The target is MiaA, the tRNA (adenosine(37)-N6)-dimethylallyltransferase of Cyanophyceae, possibly just one domain of it. The site consists of a largely hydrophobic strand near the N terminus, the helix that follows it and nearby loops.

Target sequence: MTFYFSLITICGPTATGKSRLALDLAQRLSSVILSADSRQVYKYFNIGTAKPTITEQELVPHHLIDICEPTETLTLAEYQEQAQRLIVNFPTAQTDFAPPSLLVGGTDC

The starting design is a 67-residue minibinder: NKSKKIKELAMKIIIKFIEKVDEVIKKGTKGAEEEIKKILKEFQKLAKIFYEESGFFIKVYYYKYKN

The two are predicted to dock like this:
Amino acid sequence: MTFYFSLITICGPTATGKSRLALDLAQRLSSVILSADSRQVYKYFNIGTAKPTITEQELVPHHLIDICEPTETLTLAEYQEQAQRLIVNFPTAQTDFAPPSLLVGGTDC
Amino acid sequence: NKSKKIKELAMKIIIKFIEKVDEVIKKGTKGAEEEIKKILKEFQKLAKIFYEESGFFIKVYYYKYKN
């Protein structure tokens, strides 16, 4: 059985409004946000990292935030593997309501 | 507000291109992958213009998974 999944990647510096666009778009599409910000994956790194608020997470599910202890190092390969699992494990139906996943990150998305 | 207008335009464009790709997938005709590539190339041209106006860029990927 063949499925198609879509991924929307929004990348850029923090002060460009990309997080608001991603939040509004995900709500419109009934989809989820995956963080591709290299600092947001670490627990307790909350100052200056622009993590979503509790209210924003209640509006749209967010993934790949606070998945590592500060003493761990998450490699790019490990991040890509976890992100790929999330993307392919979303709805498997080839219907009109298989929403895209949004990947939101810095300049290196 | 210019920033709000740019955001609203980007949302309309993204949704339009997603709908075009979903239509191609729903039809399920032979050559759907090539048609999707054409649609995404068109999107990439518009995304470049959007990047010049906004400072961030948007890319859409579609990928195929066999079960």

All structures and binding effects described here are computed predictions, not measurements.

The binder lays a strand alongside the target's, with its residues 57, 59, 61, 63 and 65 making backbone hydrogen bonds to target C11, T9, L7, F5 and F3, respectively. Its first helix rests against target L21 and L25. Each candidate makes swaps in the template, the best binder so far.

The first candidate swaps D to H at position 22 and F to I at position 56, and predicted binding is improved. In the first helix, H22 meets target F97, where the aspartate had no steady partner. In the loop before the strand, I56 keeps target T16, K18 and L21 but lets go of I10. Binder K7 also gains a hydrogen bond to the target's T16 backbone. A ring plausibly suits F97 better than a carboxylate does, though neither swap is tested alone. This becomes the template.

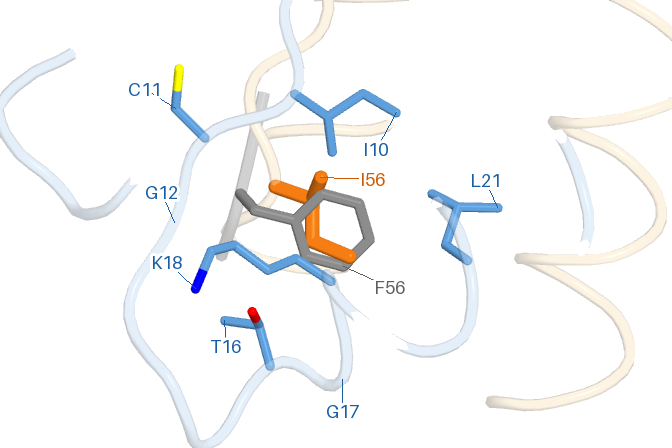
F to I at position 56, with the old side chain gray, the new one orange and target residues, including I10, T16, K18 and L21, blue. Throughout, dashed lines are the polar contacts of just the one model drawn; a bond that most other predictions lack is treated as absent in the text.

With I to F at position 25 and K to H at position 59, the design ranks lower. Helix residue 25 keeps target Y4 but loses F97, while strand residue 59 stays paired with target T9 but gives up an additional hydrogen bond to it. Either loss could matter, and both swaps are dropped.

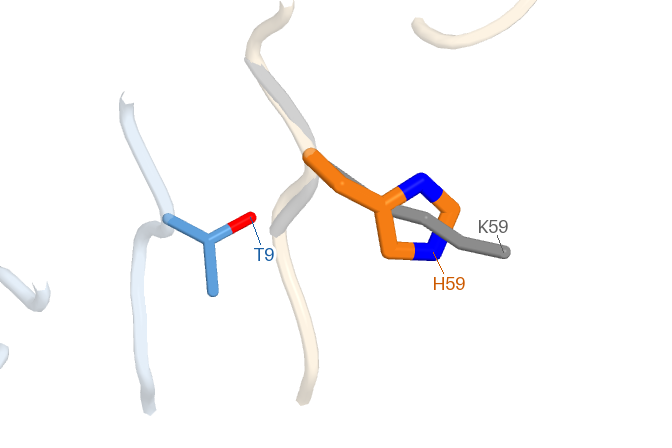
K to H at position 59, beside target T9.

Swapping E to V at position 33 and K to R at position 59 leaves predicted binding unchanged. Residue 33, in the second helix, only grazes target Y4 either way. Arginine, long and basic like lysine, preserves the hydrogen bonds to target T9. The template stays.

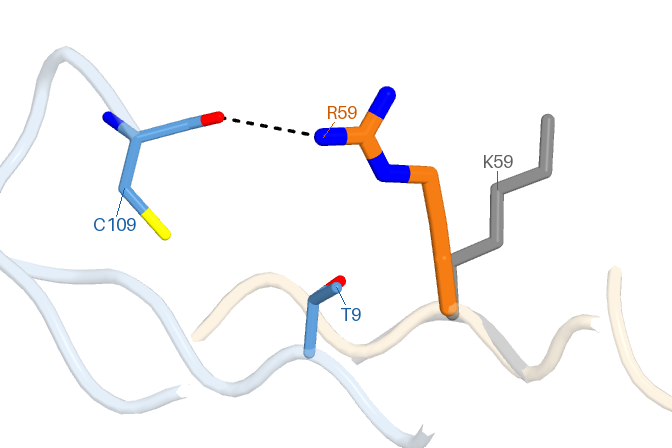
K to R at position 59, with target T9 and C109.

A candidate with I to Q at position 58 and K to W at position 64 is expected to be a weaker binder. Q58 lies against target I10, G17 and K18, where isoleucine made only glancing contacts, and W64 keeps target Y4 while trading T2 for S6. The binder shifts, and its K7 and I56 lose hold of target T16, which may outweigh the gains. Neither strand swap is kept.

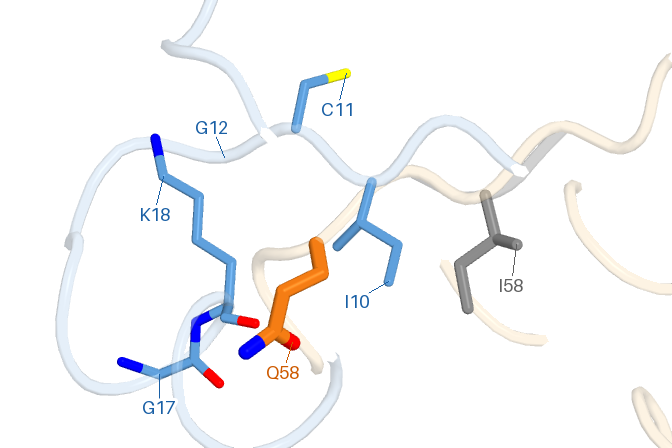
I to Q at position 58, with the old binder laid onto the new pose, near target I10, G17 and K18.

The single swap of Y to Q at position 61 ranks higher. Glutamine retains the backbone pairing with target L7 but gives up the tyrosine's packing against L7 and T9. Along the strand, binder F57 gains contact with target C11, and binder Y62 with target Y4. Removing the ring may let the strand settle, although the local contacts alone do not explain the gain. Q61 joins the template.

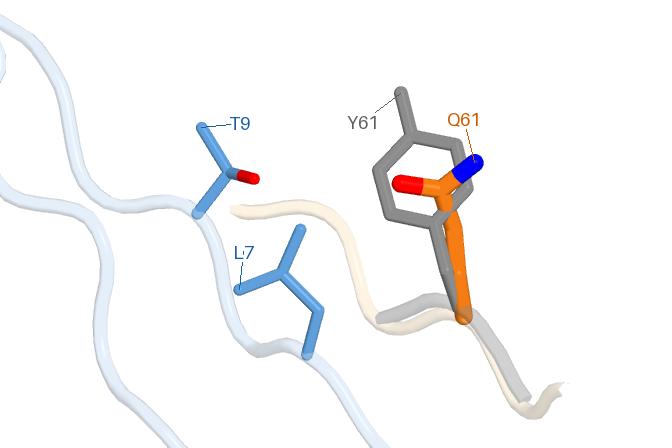
Y to Q at position 61, opposite target L7 and T9.

Predicted binding is unchanged by I to V at position 36 together with F to Q at position 57. The shorter V36, in the second helix, no longer reaches target Y4, and Q57 keeps only the backbone bond to target C11. New contacts elsewhere, with target L29 and V88, may compensate. Neither swap is adopted.

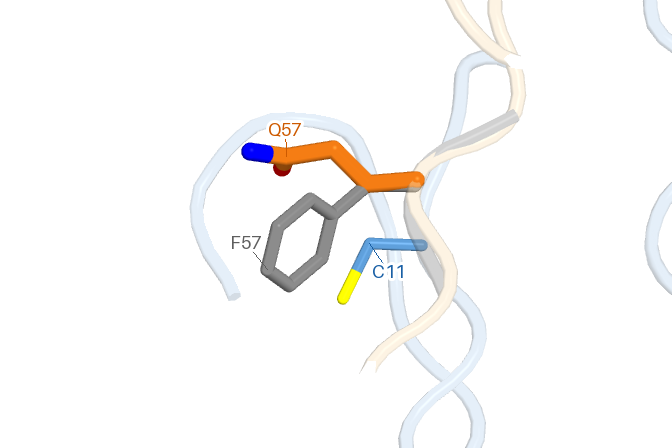
F to Q at position 57, beside target C11.

On its own, F to L at position 57 ranks about level with the template. Leucine also loses the packing against target C11 while holding the backbone bond.

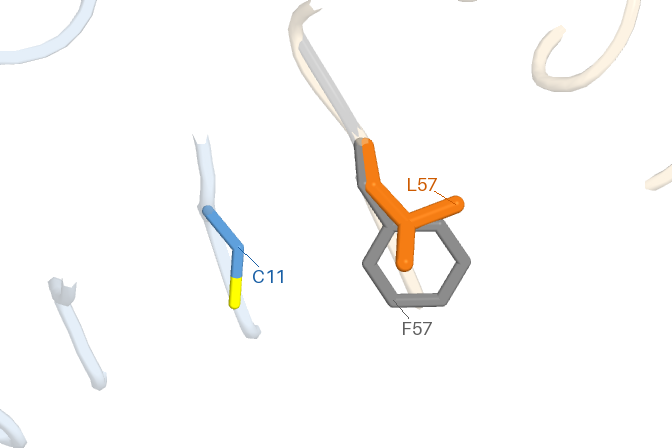
F to L at position 57, beside target C11.

F to V at position 57 makes no appreciable difference to predicted binding. Again only the backbone bond to target C11 remains, suggesting that pairing matters more here than the ring. The template retains F57.

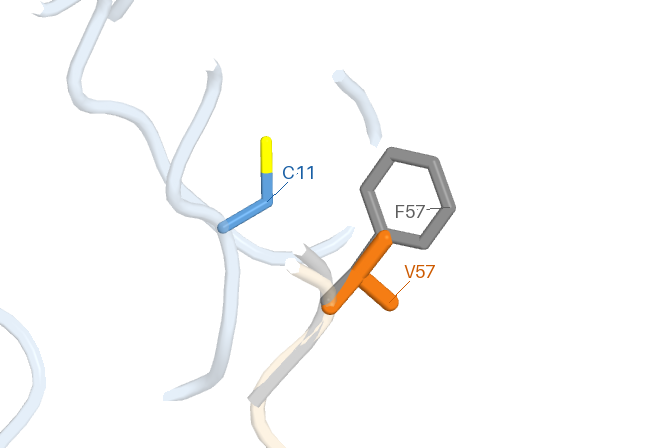
F to V at position 57, beside target C11.

When E to K at position 33 accompanies K to G at position 59, predicted binding is reduced. Residue 33 loses its faint touch on target Y4. G59 still pairs with target T9, but binder V60 and Y62 lose target I8 and Y4, respectively. Flexible glycine may loosen the strand, though the charge reversal at 33 could also contribute. Both swaps are discarded.

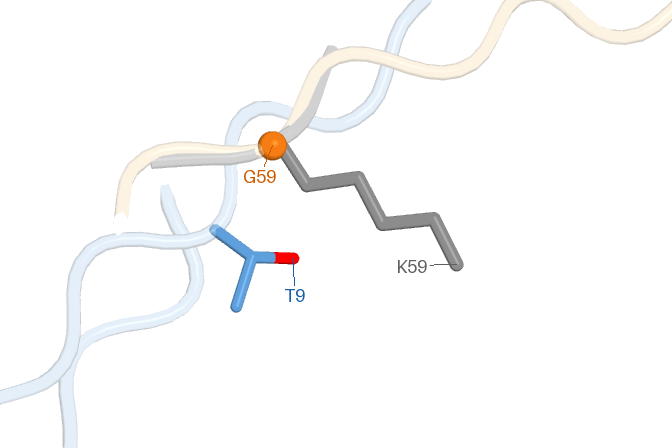
K to G at position 59, opposite target T9.

M to I at position 11 and V to L at position 60 give what is expected to be a stronger binder. I11 keeps the methionine's contacts with target D24, L25 and R28 and adds L21. L60 only brushes target I8, which valine packed against, while binder I18 gains target P100. A branched hydrophobic residue may fit the target helix's leucines better, but the credit cannot be divided. Both swaps enter the template.

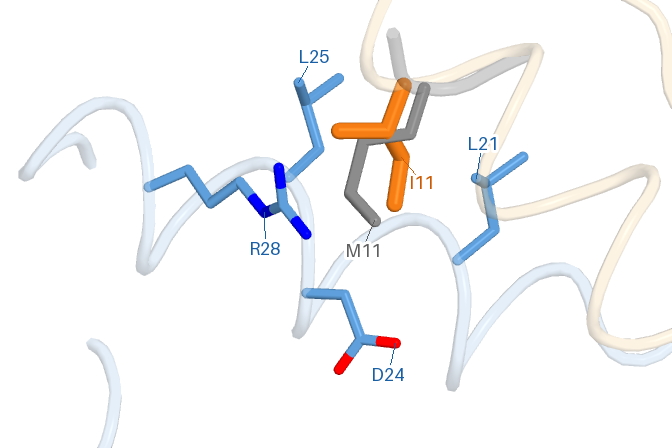
M to I at position 11, facing target L21, D24, L25 and R28.

The candidate carrying K to N at position 12 and Y to V at position 65 ranks about the same. N12 turns a marginal contact with target R28 into a hydrogen bond. V65, just past the strand, holds target F3 and F5 but loses V88. The template is kept.

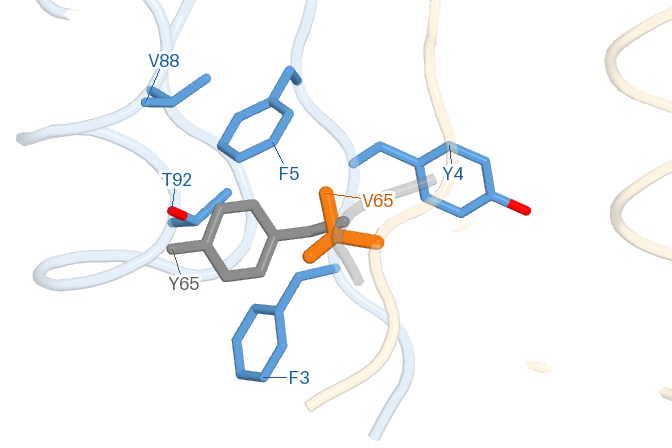
Y to V at position 65, near target F3, F5 and V88.

Combining Y to F at position 63 with Y to V at position 65 leaves predicted binding unchanged. F63 pairs with and lies against target F5 as tyrosine does, so the hydroxyl appears dispensable. V65 loses target V88 and picks up Y4. Neither is carried forward.

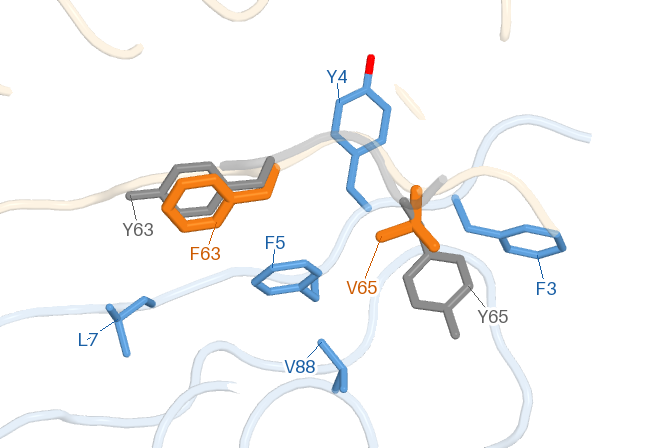
Y to F at position 63 and Y to V at position 65, with target F3, Y4, F5 and V88.

With K to R at position 7, the ranking holds steady. Lysine hydrogen bonds to the target's T16 backbone, whereas arginine forms a salt bridge with target D24 and lies along R20. Both touch target L21. One polar interaction seems to substitute for the other, and K7 stays.

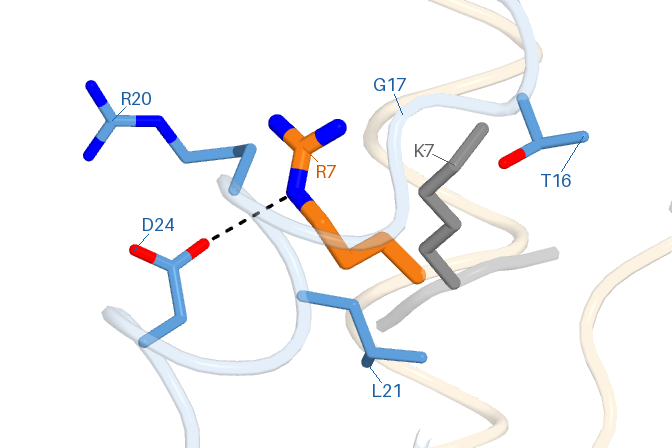
K to R at position 7, among target T16, R20, L21 and D24.

Tried alone, Y to V at position 65 is expected to bind about as well as the template. Valine keeps the backbone bond to target F3 and the packing against F3 and F5, so the tyrosine's reach to target V88 looks optional. Y65 remains.

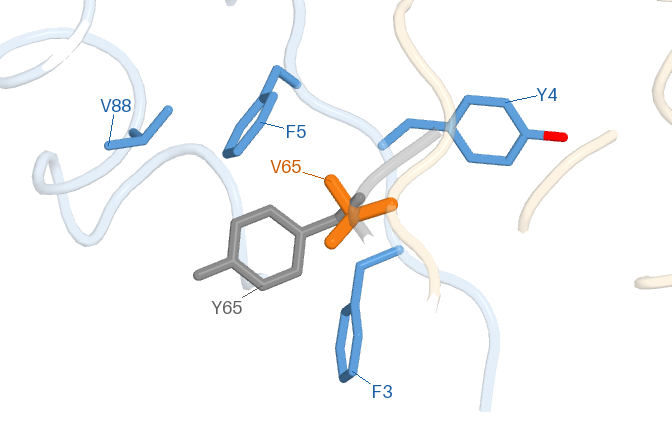
Y to V at position 65, with target F3, Y4, F5 and V88.

After swaps of I to V at position 18 and I to L at position 25, predicted binding is unchanged. The smaller V18 keeps target P100 but loses L29, while L25 adds target F97 to its contact with Y4. These hydrophobic trades may cancel, and the template stands.

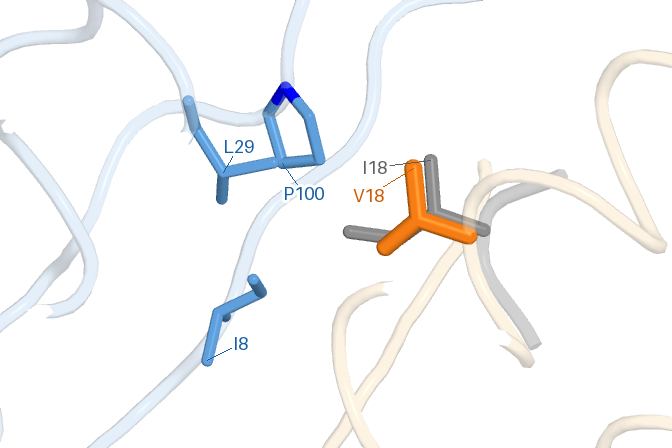
I to V at position 18, near target I8, L29 and P100.

G to R at position 28, paired with Y to F at position 63, ranks alongside the template. The loop glycine had no steady partner, arginine scarcely reaches target M1, and F63 preserves the contacts with target F5. Neither swap is retained.

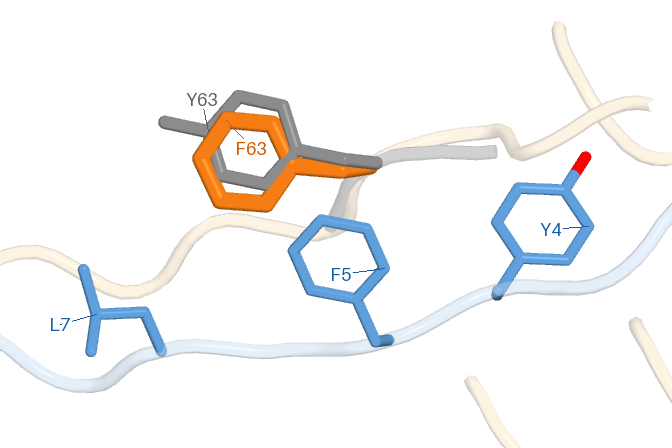
Y to F at position 63, with target Y4, F5 and L7.

F to I at position 57 and K to L at position 64 leave predicted binding where it was. I57 keeps the backbone bond to target C11 without the ring's packing. L64 touches target T2 and Y4 as lysine does, suggesting that the charge is not needed. The template is unaltered.

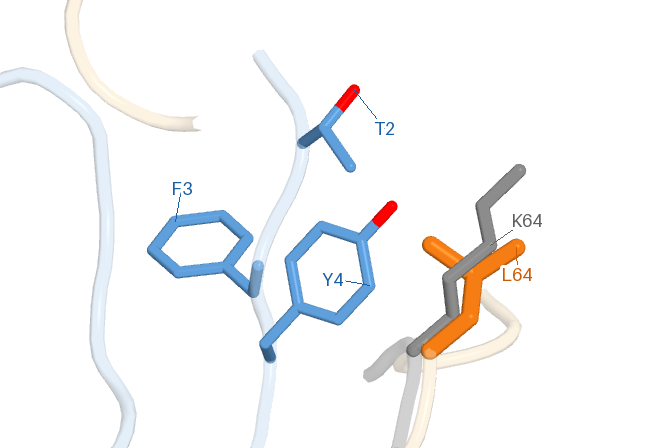
K to L at position 64, beside target T2, F3 and Y4.

E to D at position 33 ranks about the same. The shorter acid hydrogen bonds to target Y4, which glutamate only skims, but the bond brings no evident predicted benefit and the swap is not kept.

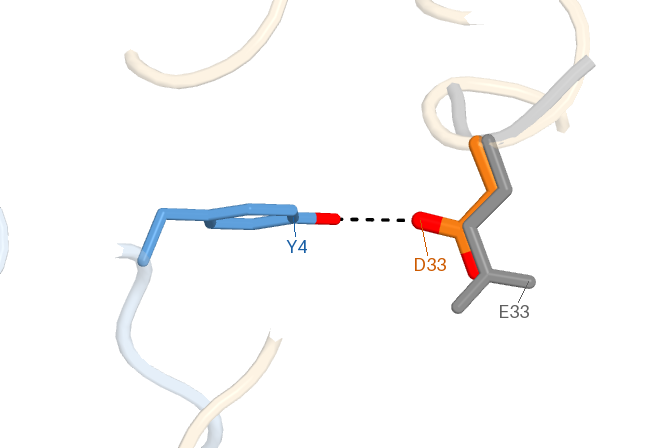
E to D at position 33, beside target Y4.

The best design overall carries D to H at position 22, F to I at position 56, Y to Q at position 61, M to I at position 11 and V to L at position 60. It ranks far higher than the start, and its interface is predicted with confidence.

Final sequence: NKSKKIKELAIKIIIKFIEKVHEVIKKGTKGAEEEIKKILKEFQKLAKIFYEESGIFIKLQYYKYKN

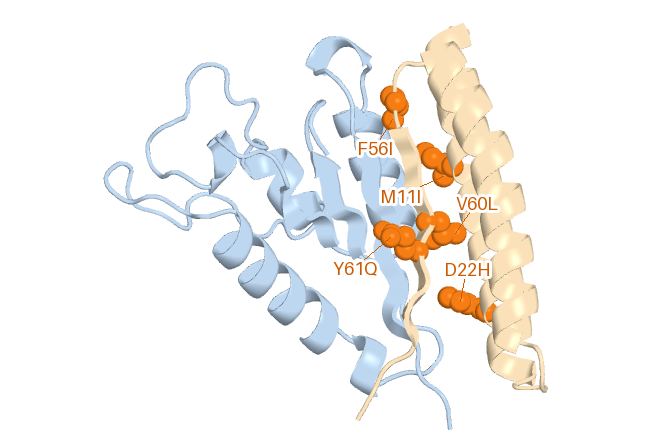
The final complex, with the target pale blue, the binder pale orange and side chains that differ from the start as orange spheres.

The predictions favor a binder whose backbone pairs with the target strand from F3 to C11, through binder positions 57, 59, 61, 63 and 65. Several of these side chains can vary: 57 accepts aromatic, aliphatic or amide groups, 63 tyrosine or phenylalanine, and 65 tyrosine or valine. Position 61 prefers glutamine to tyrosine, the only gain traced to a single swap, and 59 appears best served by a long basic residue.

They also favor hydrophobic cover for the target helix around L21 and L25, supplied by binder I11, I14, I15, F50 and I56. At the edges, binder H22 meets target F97, and lysine or arginine at binder position 7 finds a polar partner. Added hydrogen bonds from binder positions 12 and 33 bring no clear predicted gain.

The changes to avoid, each seen only within a pair of swaps, are glycine or histidine at 59, phenylalanine at 25, lysine at 33, and glutamine at 58 with tryptophan at 64. Those candidates either lose packing along the strand or give up the hydrogen bond to target T16.